Mutating a minibinder against a DUF4806 domain-containing protein from Aedini

The starting design is a 76-residue minibinder with three helices. The prediction gives it no reliable position on its target, a DUF4806 domain-containing protein from Aedini mosquitoes.

Target sequence: MFRSVPGFRFPLKTAEDIEDLERSARASATIRRQYIELLRKARRLVEKPSFAFLKLFSDASLLDYNYSGRCNFSGTQKKAMKDYKIFAECIVEAWGGESYSIEELRQYLCNAITLVNNRKRGARFRKNQRSTRGDKK

Starting design: QFFSEEFLAELEDDLIDFLYEHLLAAGEEGDLEAAFAEARAMASRILQEVLSSVDEEEDEETVEEKVKEAARALLQ

Computed backbone of the complex, before any changes:
């Protein structure tokens, strides 16, 4: 059962929701613990951590983030997931027990961003394909 | 391979996204599937060439700079 973290509805929908969760988890040990419990529940629903992560964070919420915070090649500054407690410390605490190294968890976050970007690119392709056909397929 | 998998994956994904958006902006919108396939192919070639040219002791920032330079040169 997804008992929400008070003040939040998952999956988070915007970058602002992510920033609010980060502030709340930094300010409240209770919120931090509730979020870690939610991560554990989500983890049990799917086989891979990247999919568990994406049950809590919508594709749209993640578009301004990457792992490292490097500017993308267009010069747009991205927000560094590695610097957020909700992406670094909390995920390690929730999932980093006997099963996963810190390096593996970092890779799962990068994989989640790759999945989001592939879905974005695939959705653009599927939308144009439907527009150009004009009949059912 | 002397760089972490997450660094290389992030770098390749940024590169694909950059090349794909450039190909779309170049005005030939007739086949988005072909543009995406082209972007992936270009990204793979750039990354492979840069990684083959760097010393084992060069850091991630140097690799990133070389990839950025190669990508921008290709698009001019």
């Amino acid at each position: 059962m997804f008992r929400s973290v008070p003040g939040f509805r998952f999956p988070l929908k915007t970058a602002e929701d992510i920033e609010d969760l980060e502030r709340s988890a930094r300010a409240s040990a209770t919120i931090r613990r509730q979020y870690i419990e939610l991560l554990r529940k989500a983890r049990r629903l799917v086989e891979k951590p990247s999919f568990a992560f994406l049950k809590l964070f919508s594709d749209a919420s993640l578009l301004d983030y990457n792992y490292s915070g490097r500017c993308n090649f267009s010069g747009t500054q991205k927000k560094a997931m590695k610097d957020y407690k909700i992406f670094a410390e909390c995920i390690v605490e929730a999932w980093g027990g006997e099963s996963y190294s810190i390096e593996e968890l970092r890779q799962y976050l990068c994989n989640a961003i790759t999945l989001v970007n592939n879905r974005k690119r695939g959705a653009r392709f599927r939308k144009n394909q439907r527009s150009t056909r004009g009949d059912k397929k | 391979q002397f760089f972490s998998e997450e660094f290389l994956a992030e770098l390749e994904d940024d590169l694909i996204d950059f090349l794909y958006e450039h190909l779309l902006a170049a005005g030939e919108e007739g086949d988005l599937e072909a543009a995406f396939a082209e972007a992936r192919a270009m990204a793979s070639r750039i990354l492979q060439e840069v990684l083959s040219s760097v010393d084992e002791e060069e850091d991630e920032e140097t690799v990133e700079e070389k990839v950025k330079e190669a990508a921008r040169a290709l698009l001019q």

All structures and effects here come from computation, and none from experiment. Each candidate is built on the running best and compared with it. Mutated residues belong to the binder, and target residues are labelled as such.

The first candidate changes Asp14 to Asn, Glu33 to Gln and Lys68 to His, one mutation per helix. Predicted affinity is about the same, and the starting design stays. This candidate does adopt a pose: Asn14 hydrogen-bonds to the backbone of target Arg70, Asn14 and His68 touch target Phe73, and Gln33 meets target Phe125. These contacts bring no evident advantage.

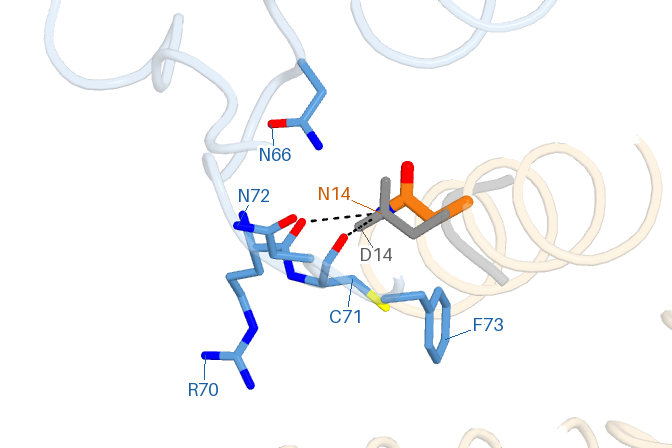
Asp14 to Asn near target Arg70, Cys71 and Phe73, with the old side chain gray, the new one orange and target residues blue. Here and below, any dashes link polar atoms that lie close in one sampled model; the text goes by what most predictions agree on, which may be fewer bonds.

Next come Glu10 to Tyr and Glu21 to Tyr in helix 1, with Arg72 to Met in helix 3. The predicted effect is negative. Three charges give way to bulky neutral groups, but neither design has a dependable pose to explain the decline.

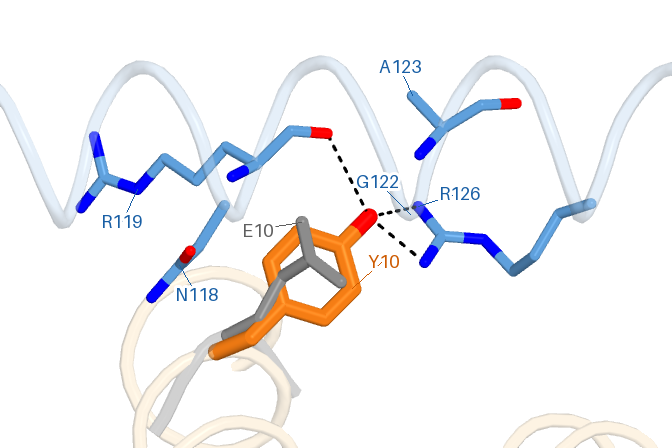
Glu10 to Tyr near target Asn118, Arg119 and Arg126, with the old binder laid onto the new pose.

Glu10 to Arg, Leu32 to Met and Glu64 to Asn together are predicted to diminish binding. The binder becomes less acidic, which may suit this basic target poorly, though there are no trustworthy contacts to check.

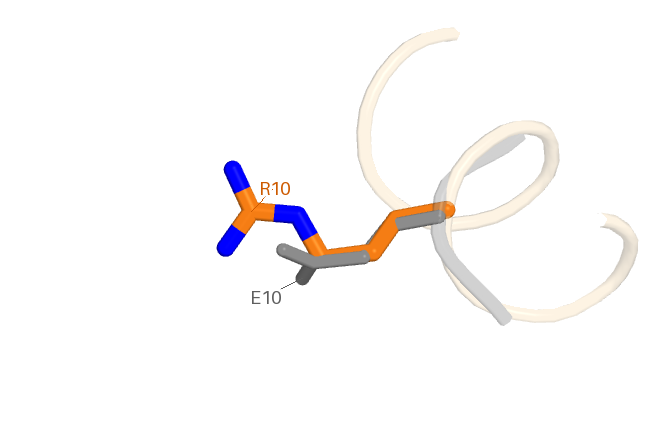
Glu10 to Arg, with the old binder laid onto the new pose and no target residue close enough to draw.

With Phe7 to Glu, Leu24 to Gln and Glu64 to Ser, predicted affinity falls. Two hydrophobic side chains in helix 1 turn polar, but the placement remains uncertain and the cause unclear. The starting design is still the running best.

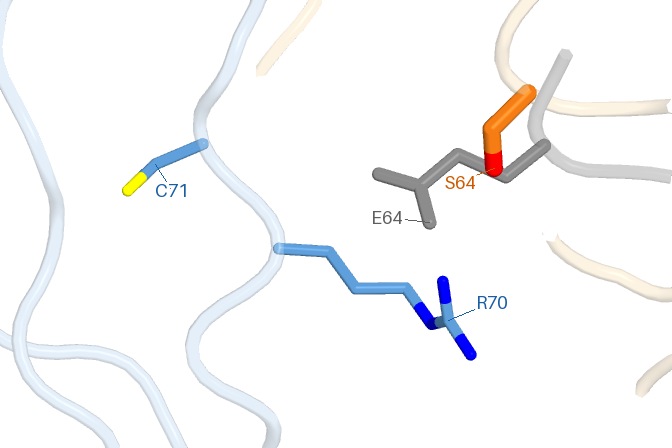
Glu64 to Ser near target Arg70 and Cys71.

Tyr20 to Phe, Glu33 to Gly and Lys68 to Leu, again one per helix, are predicted to boost binding, and this candidate becomes the running best. It has a defined pose, with Phe20 against target Arg121, Gly33 grazing target Phe125, and Leu68 on target Phe73. Leucine plausibly suits that aromatic ring better than a charged lysine, although the three mutations share the credit.

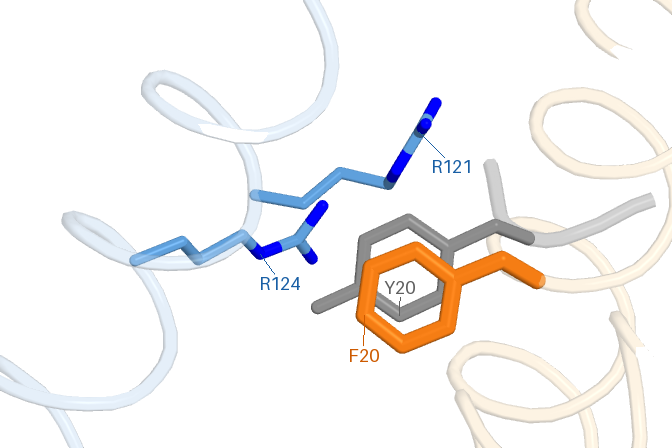
Tyr20 to Phe beside target Arg121 and Arg124.

Asp17 to Thr, alone in helix 1, has a strongly negative predicted effect. Asp17 forms a salt bridge with target Arg121, whereas the threonine version has no reliable pose. Threonine probably cannot offer the arginine an equivalent polar partner, and its branching near the backbone is unfavorable in a helix.

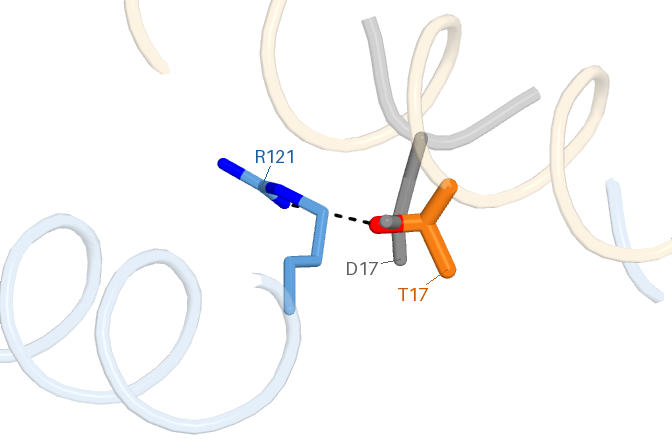
Asp17 to Thr beside target Arg121.

Phe18 to Tyr leaves predicted affinity essentially unchanged and is not kept. Either ring rests on target Phe73, so the added hydroxyl seems tolerated without contributing.

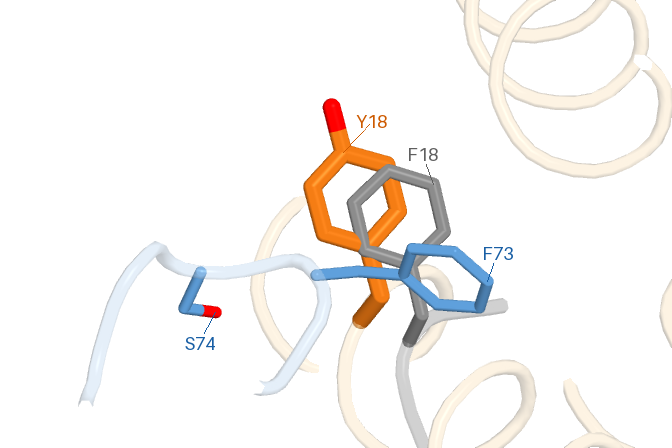
Phe18 to Tyr beside target Phe73 and Ser74.

The following candidate combines Leu11 to Ala, Phe36 to His and Leu68 to Phe. Predicted affinity falls sharply. Both leucines lie against target Phe73, and Phe36, in helix 2, against target Arg121. After the mutations the pose is uncertain. Reshaping two sides of the packing around target Phe73 may be too disruptive.

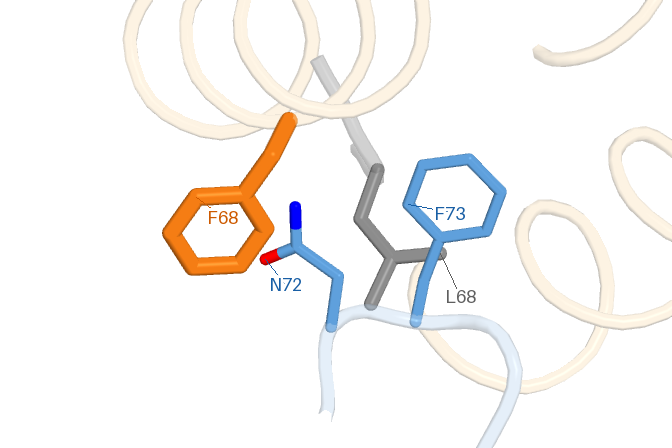
Leu68 to Phe beside target Asn72 and Phe73.

Leu11 to Phe, Leu15 to Gln and Glu64 to Gln are predicted to diminish binding greatly. The original leucines contact target Phe73 and Glu64 pairs with target Arg70, but the candidate has no settled position. A bulkier residue, a polar group in a hydrophobic patch and a lost charge could each contribute.

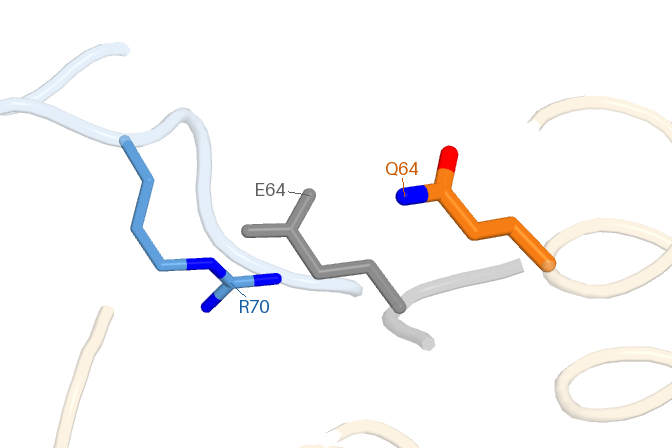
Glu64 to Gln near target Arg70, with the candidate laid onto the earlier design's pose.

For Leu32 to Ala in helix 2, the predicted effect is positive, and the mutation joins the running best. Alanine touches target Phe125 and Asn128 just as leucine does, so the contacts alone do not explain the gain. Perhaps the smaller side chain lets the helices sit together more comfortably.

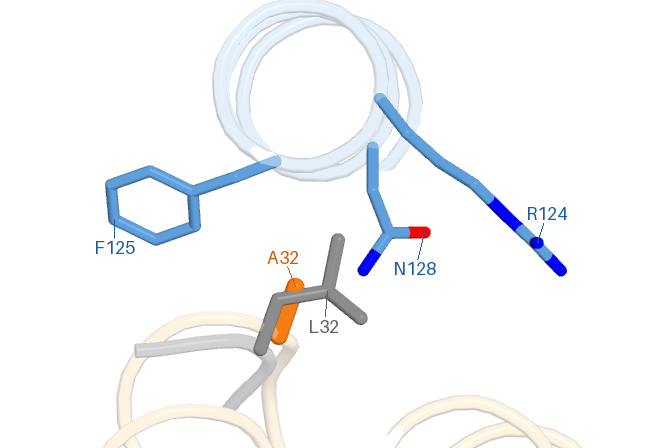
Leu32 to Ala near target Arg124, Phe125 and Asn128.

When Phe18 to Leu, Leu24 to Asp and Phe36 to Trp are combined, predicted affinity drops steeply. Trp36 makes fuller contact with target Asn118 and Arg121 than phenylalanine does. However, position 18 lets go of target Phe73, position 24 loses its light touch on target Arg124 and Asn128, and binder Asp13 no longer packs against target Thr114. These losses apparently outweigh the extra packing.

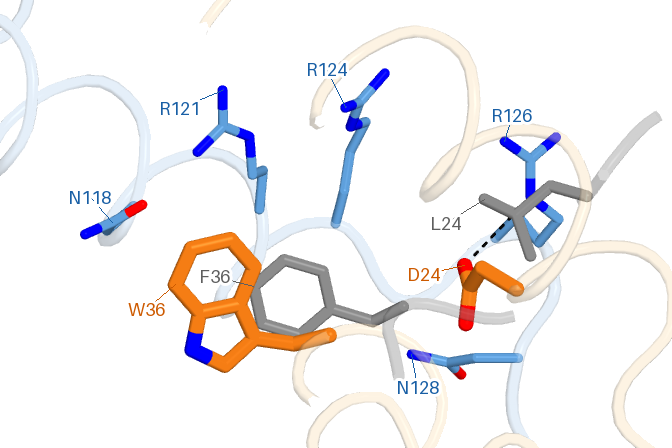
Phe36 to Trp and Leu24 to Asp near target Asn118, Arg121, Arg124 and Asn128.

Leu11 to Gln, Asp13 to Glu and Glu64 to Lys have a large negative predicted effect. In the running best, Leu11 covers target Phe73, Asp13 bonds to target Asn117 and Arg121, and Glu64 forms a salt bridge with target Arg70. The candidate loses its defined pose, possibly because it adds polarity, length and opposite charge at these three sites at once.

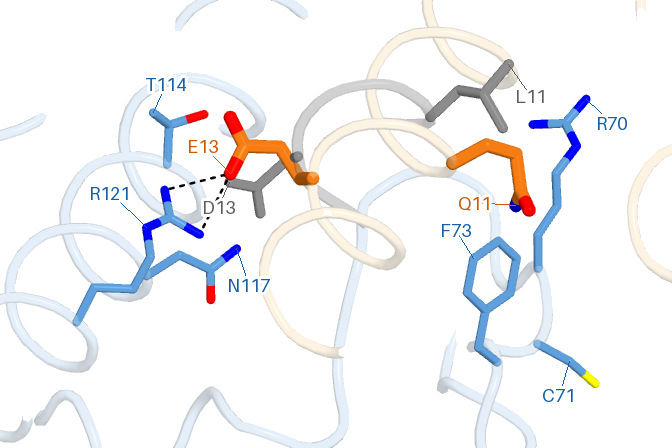
Asp13 to Glu and Leu11 to Gln near target Phe73, Thr114, Asn117 and Arg121.

Leu68 to Ser, by itself, is predicted to diminish binding severely. Leucine reaches target Phe73 from helix 3, and with serine no dependable pose remains. A small polar side chain likely leaves that ring poorly covered.

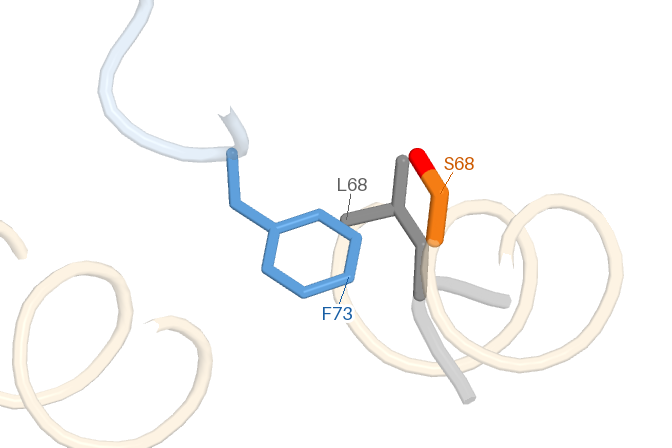
Leu68 to Ser beside target Phe73.

Ala9 to Val in helix 1 makes no real difference to predicted binding, so alanine stays. Alanine has no consistent contact, and valine only brushes target Gln107, Cys110 and Thr114, seemingly too lightly to matter.

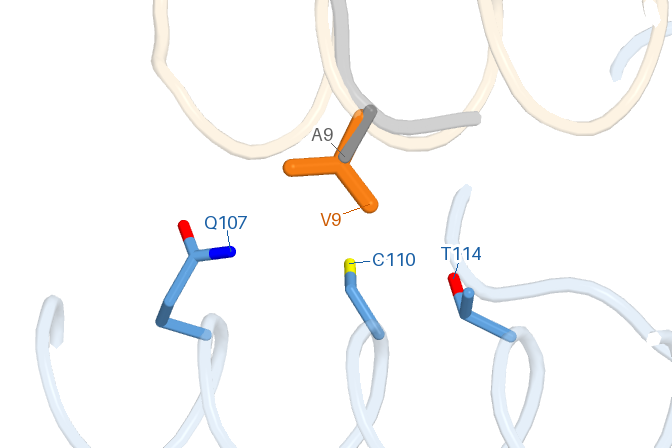
Ala9 to Val facing target Gln107, Cys110 and Thr114.

With Glu6 to Gln, Glu10 to Leu and Glu64 to Asp, predicted affinity falls a long way and the pose becomes unreliable. Glu6 lies against target Arg106 and Cys110, and Glu64 pairs with target Arg70. Glu10 hydrogen-bonds to the backbone of target Tyr67 and Ser68, and to the Ser68 side chain. Leucine cannot make those bonds, a plausible cause that this candidate does not isolate.

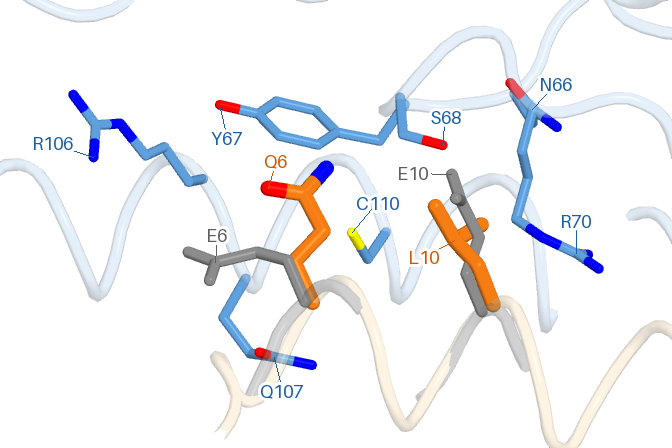
Glu6 to Gln and Glu10 to Leu near target Tyr67, Ser68, Arg106 and Cys110, with the candidate laid onto the earlier design's pose.

Ala9 to Ile is predicted to boost binding and is carried forward. Isoleucine packs against target Gln107 and Cys110, which alanine does not steadily reach, and binder Glu5 now meets target Gln107 too. One carbon more than valine appears enough to close the gap.

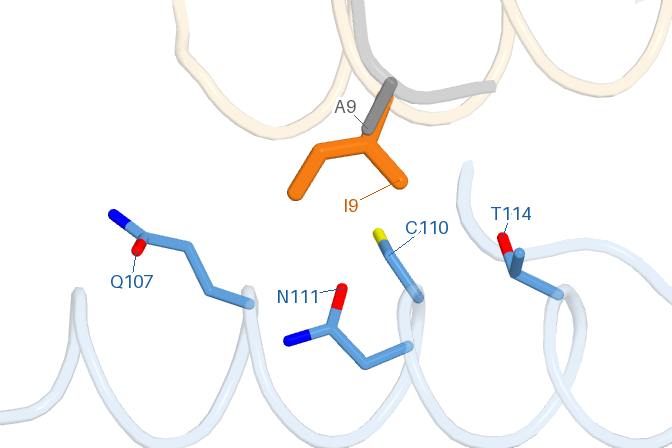
Ala9 to Ile facing target Gln107, Cys110, Asn111 and Thr114.

Asp17 to Asn, Phe36 to Asp and Glu64 to Arg come together. Predicted affinity rises, making this the running best. Asn17 trades a salt bridge with target Arg121 for a hydrogen bond and also touches target Asn117. Binder Asp13 loses its salt bridge to the same arginine, while Asp36 supplies one in place of phenylalanine's packing. Arg64 gives up glutamate's salt bridge and brings a like charge near target Arg70, yet it packs against target Arg70 and Phe73 and hydrogen-bonds to the backbone of target Cys71. The new contacts seem to compensate, though no single mutation can be credited.

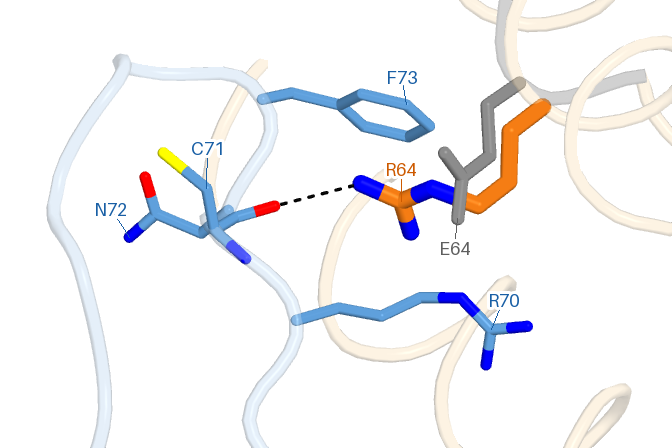
Glu64 to Arg beside target Arg70, Cys71, Asn72 and Phe73.

For Leu11 to Arg, Asn17 to Ile and Glu21 to Val, the predicted effect is heavily negative, with no reliable pose. Leu11 sits on target Phe73, Asn17 bonds to target Arg121, and Glu21 forms a salt bridge with target Arg124. Putting charge in a hydrophobic patch and hydrocarbon opposite two arginines probably mismatches both regions.

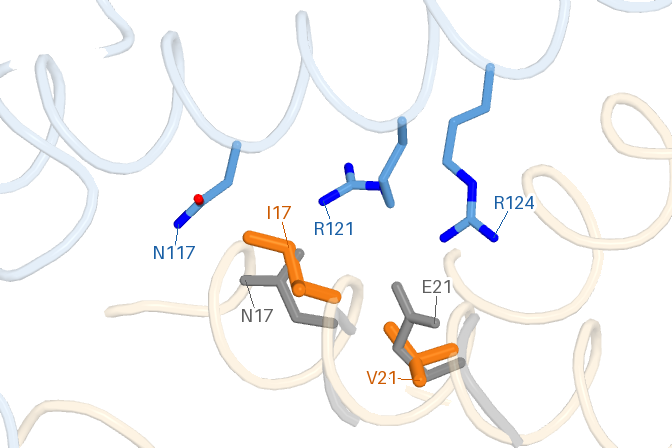
Asn17 to Ile and Glu21 to Val near target Asn117, Arg121 and Arg124, with the candidate laid onto the earlier design's pose.

Glu5 to Thr, Arg64 to Asp and Leu68 to Phe are predicted to diminish binding, and are not kept. Thr5 still touches target Gln107, and Phe68 still touches target Phe73. Asp64 gains a salt bridge with target Arg70 but lacks arginine's backbone hydrogen bond. Binder Asp14 also pairs with target Arg70, while binder Glu60 and Glu61 lose their salt bridges to it. The acids may simply be competing for one partner.

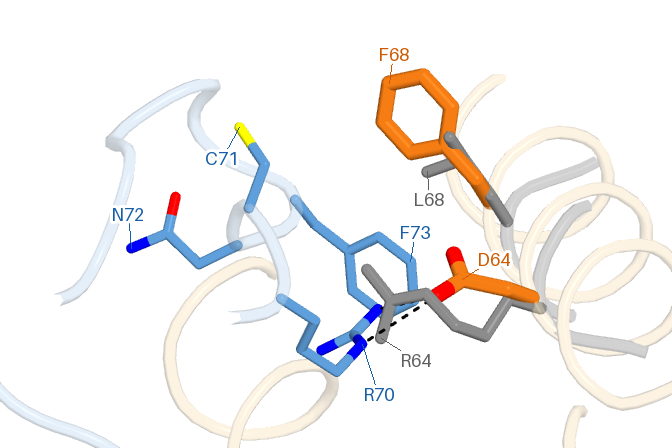
Arg64 to Asp and Leu68 to Phe beside target Arg70, Cys71, Asn72 and Phe73.

The overall best design carries Ala9 to Ile, Asp17 to Asn, Tyr20 to Phe, Leu32 to Ala, Glu33 to Gly, Phe36 to Asp, Glu64 to Arg and Lys68 to Leu. Its modelled interface is confident, and its predicted binding is far better than at the start.

Final design: QFFSEEFLIELEDDLINFLFEHLLAAGEEGDAGAADAEARAMASRILQEVLSSVDEEEDEETVREKVLEAARALLQ

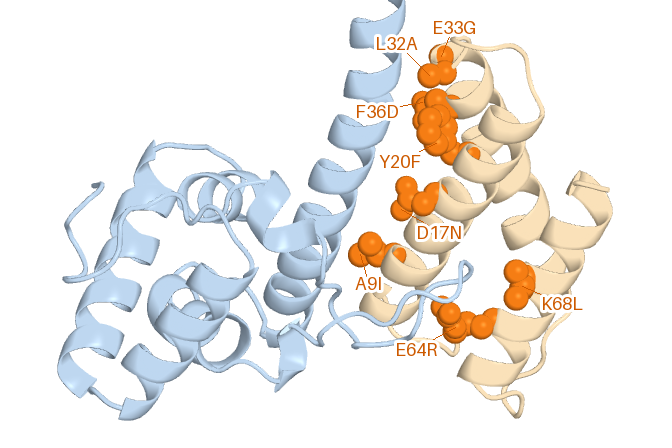
The whole final complex, with the target pale blue, the binder pale orange and side chains that differ from the start as orange spheres.

The predictions favor a binder that grips both the target loop from Asn66 to Ser74 and the helix beside it. At the loop, target Phe73 calls for hydrophobic cover from binder Leu11, Leu15, Val67, Leu68 and an aromatic ring at position 18. Binder Glu10, Asp14 and Arg64 hydrogen-bond to the loop backbone, while Glu60 and Glu61 balance target Arg70.

Along the target helix, the predictions favor isoleucine at binder position 9 and a small alanine at 32. Binder Asp13 bonds to target Asn117, and target Arg121 and Arg124 take polar or acidic partners from binder Asn17, Asp36 and Glu21, with Phe20 packed alongside. The clearest things to avoid are serine at position 68 and threonine at 17. Replacing Glu10 or Leu11 also fares badly in every prediction, though always alongside other mutations.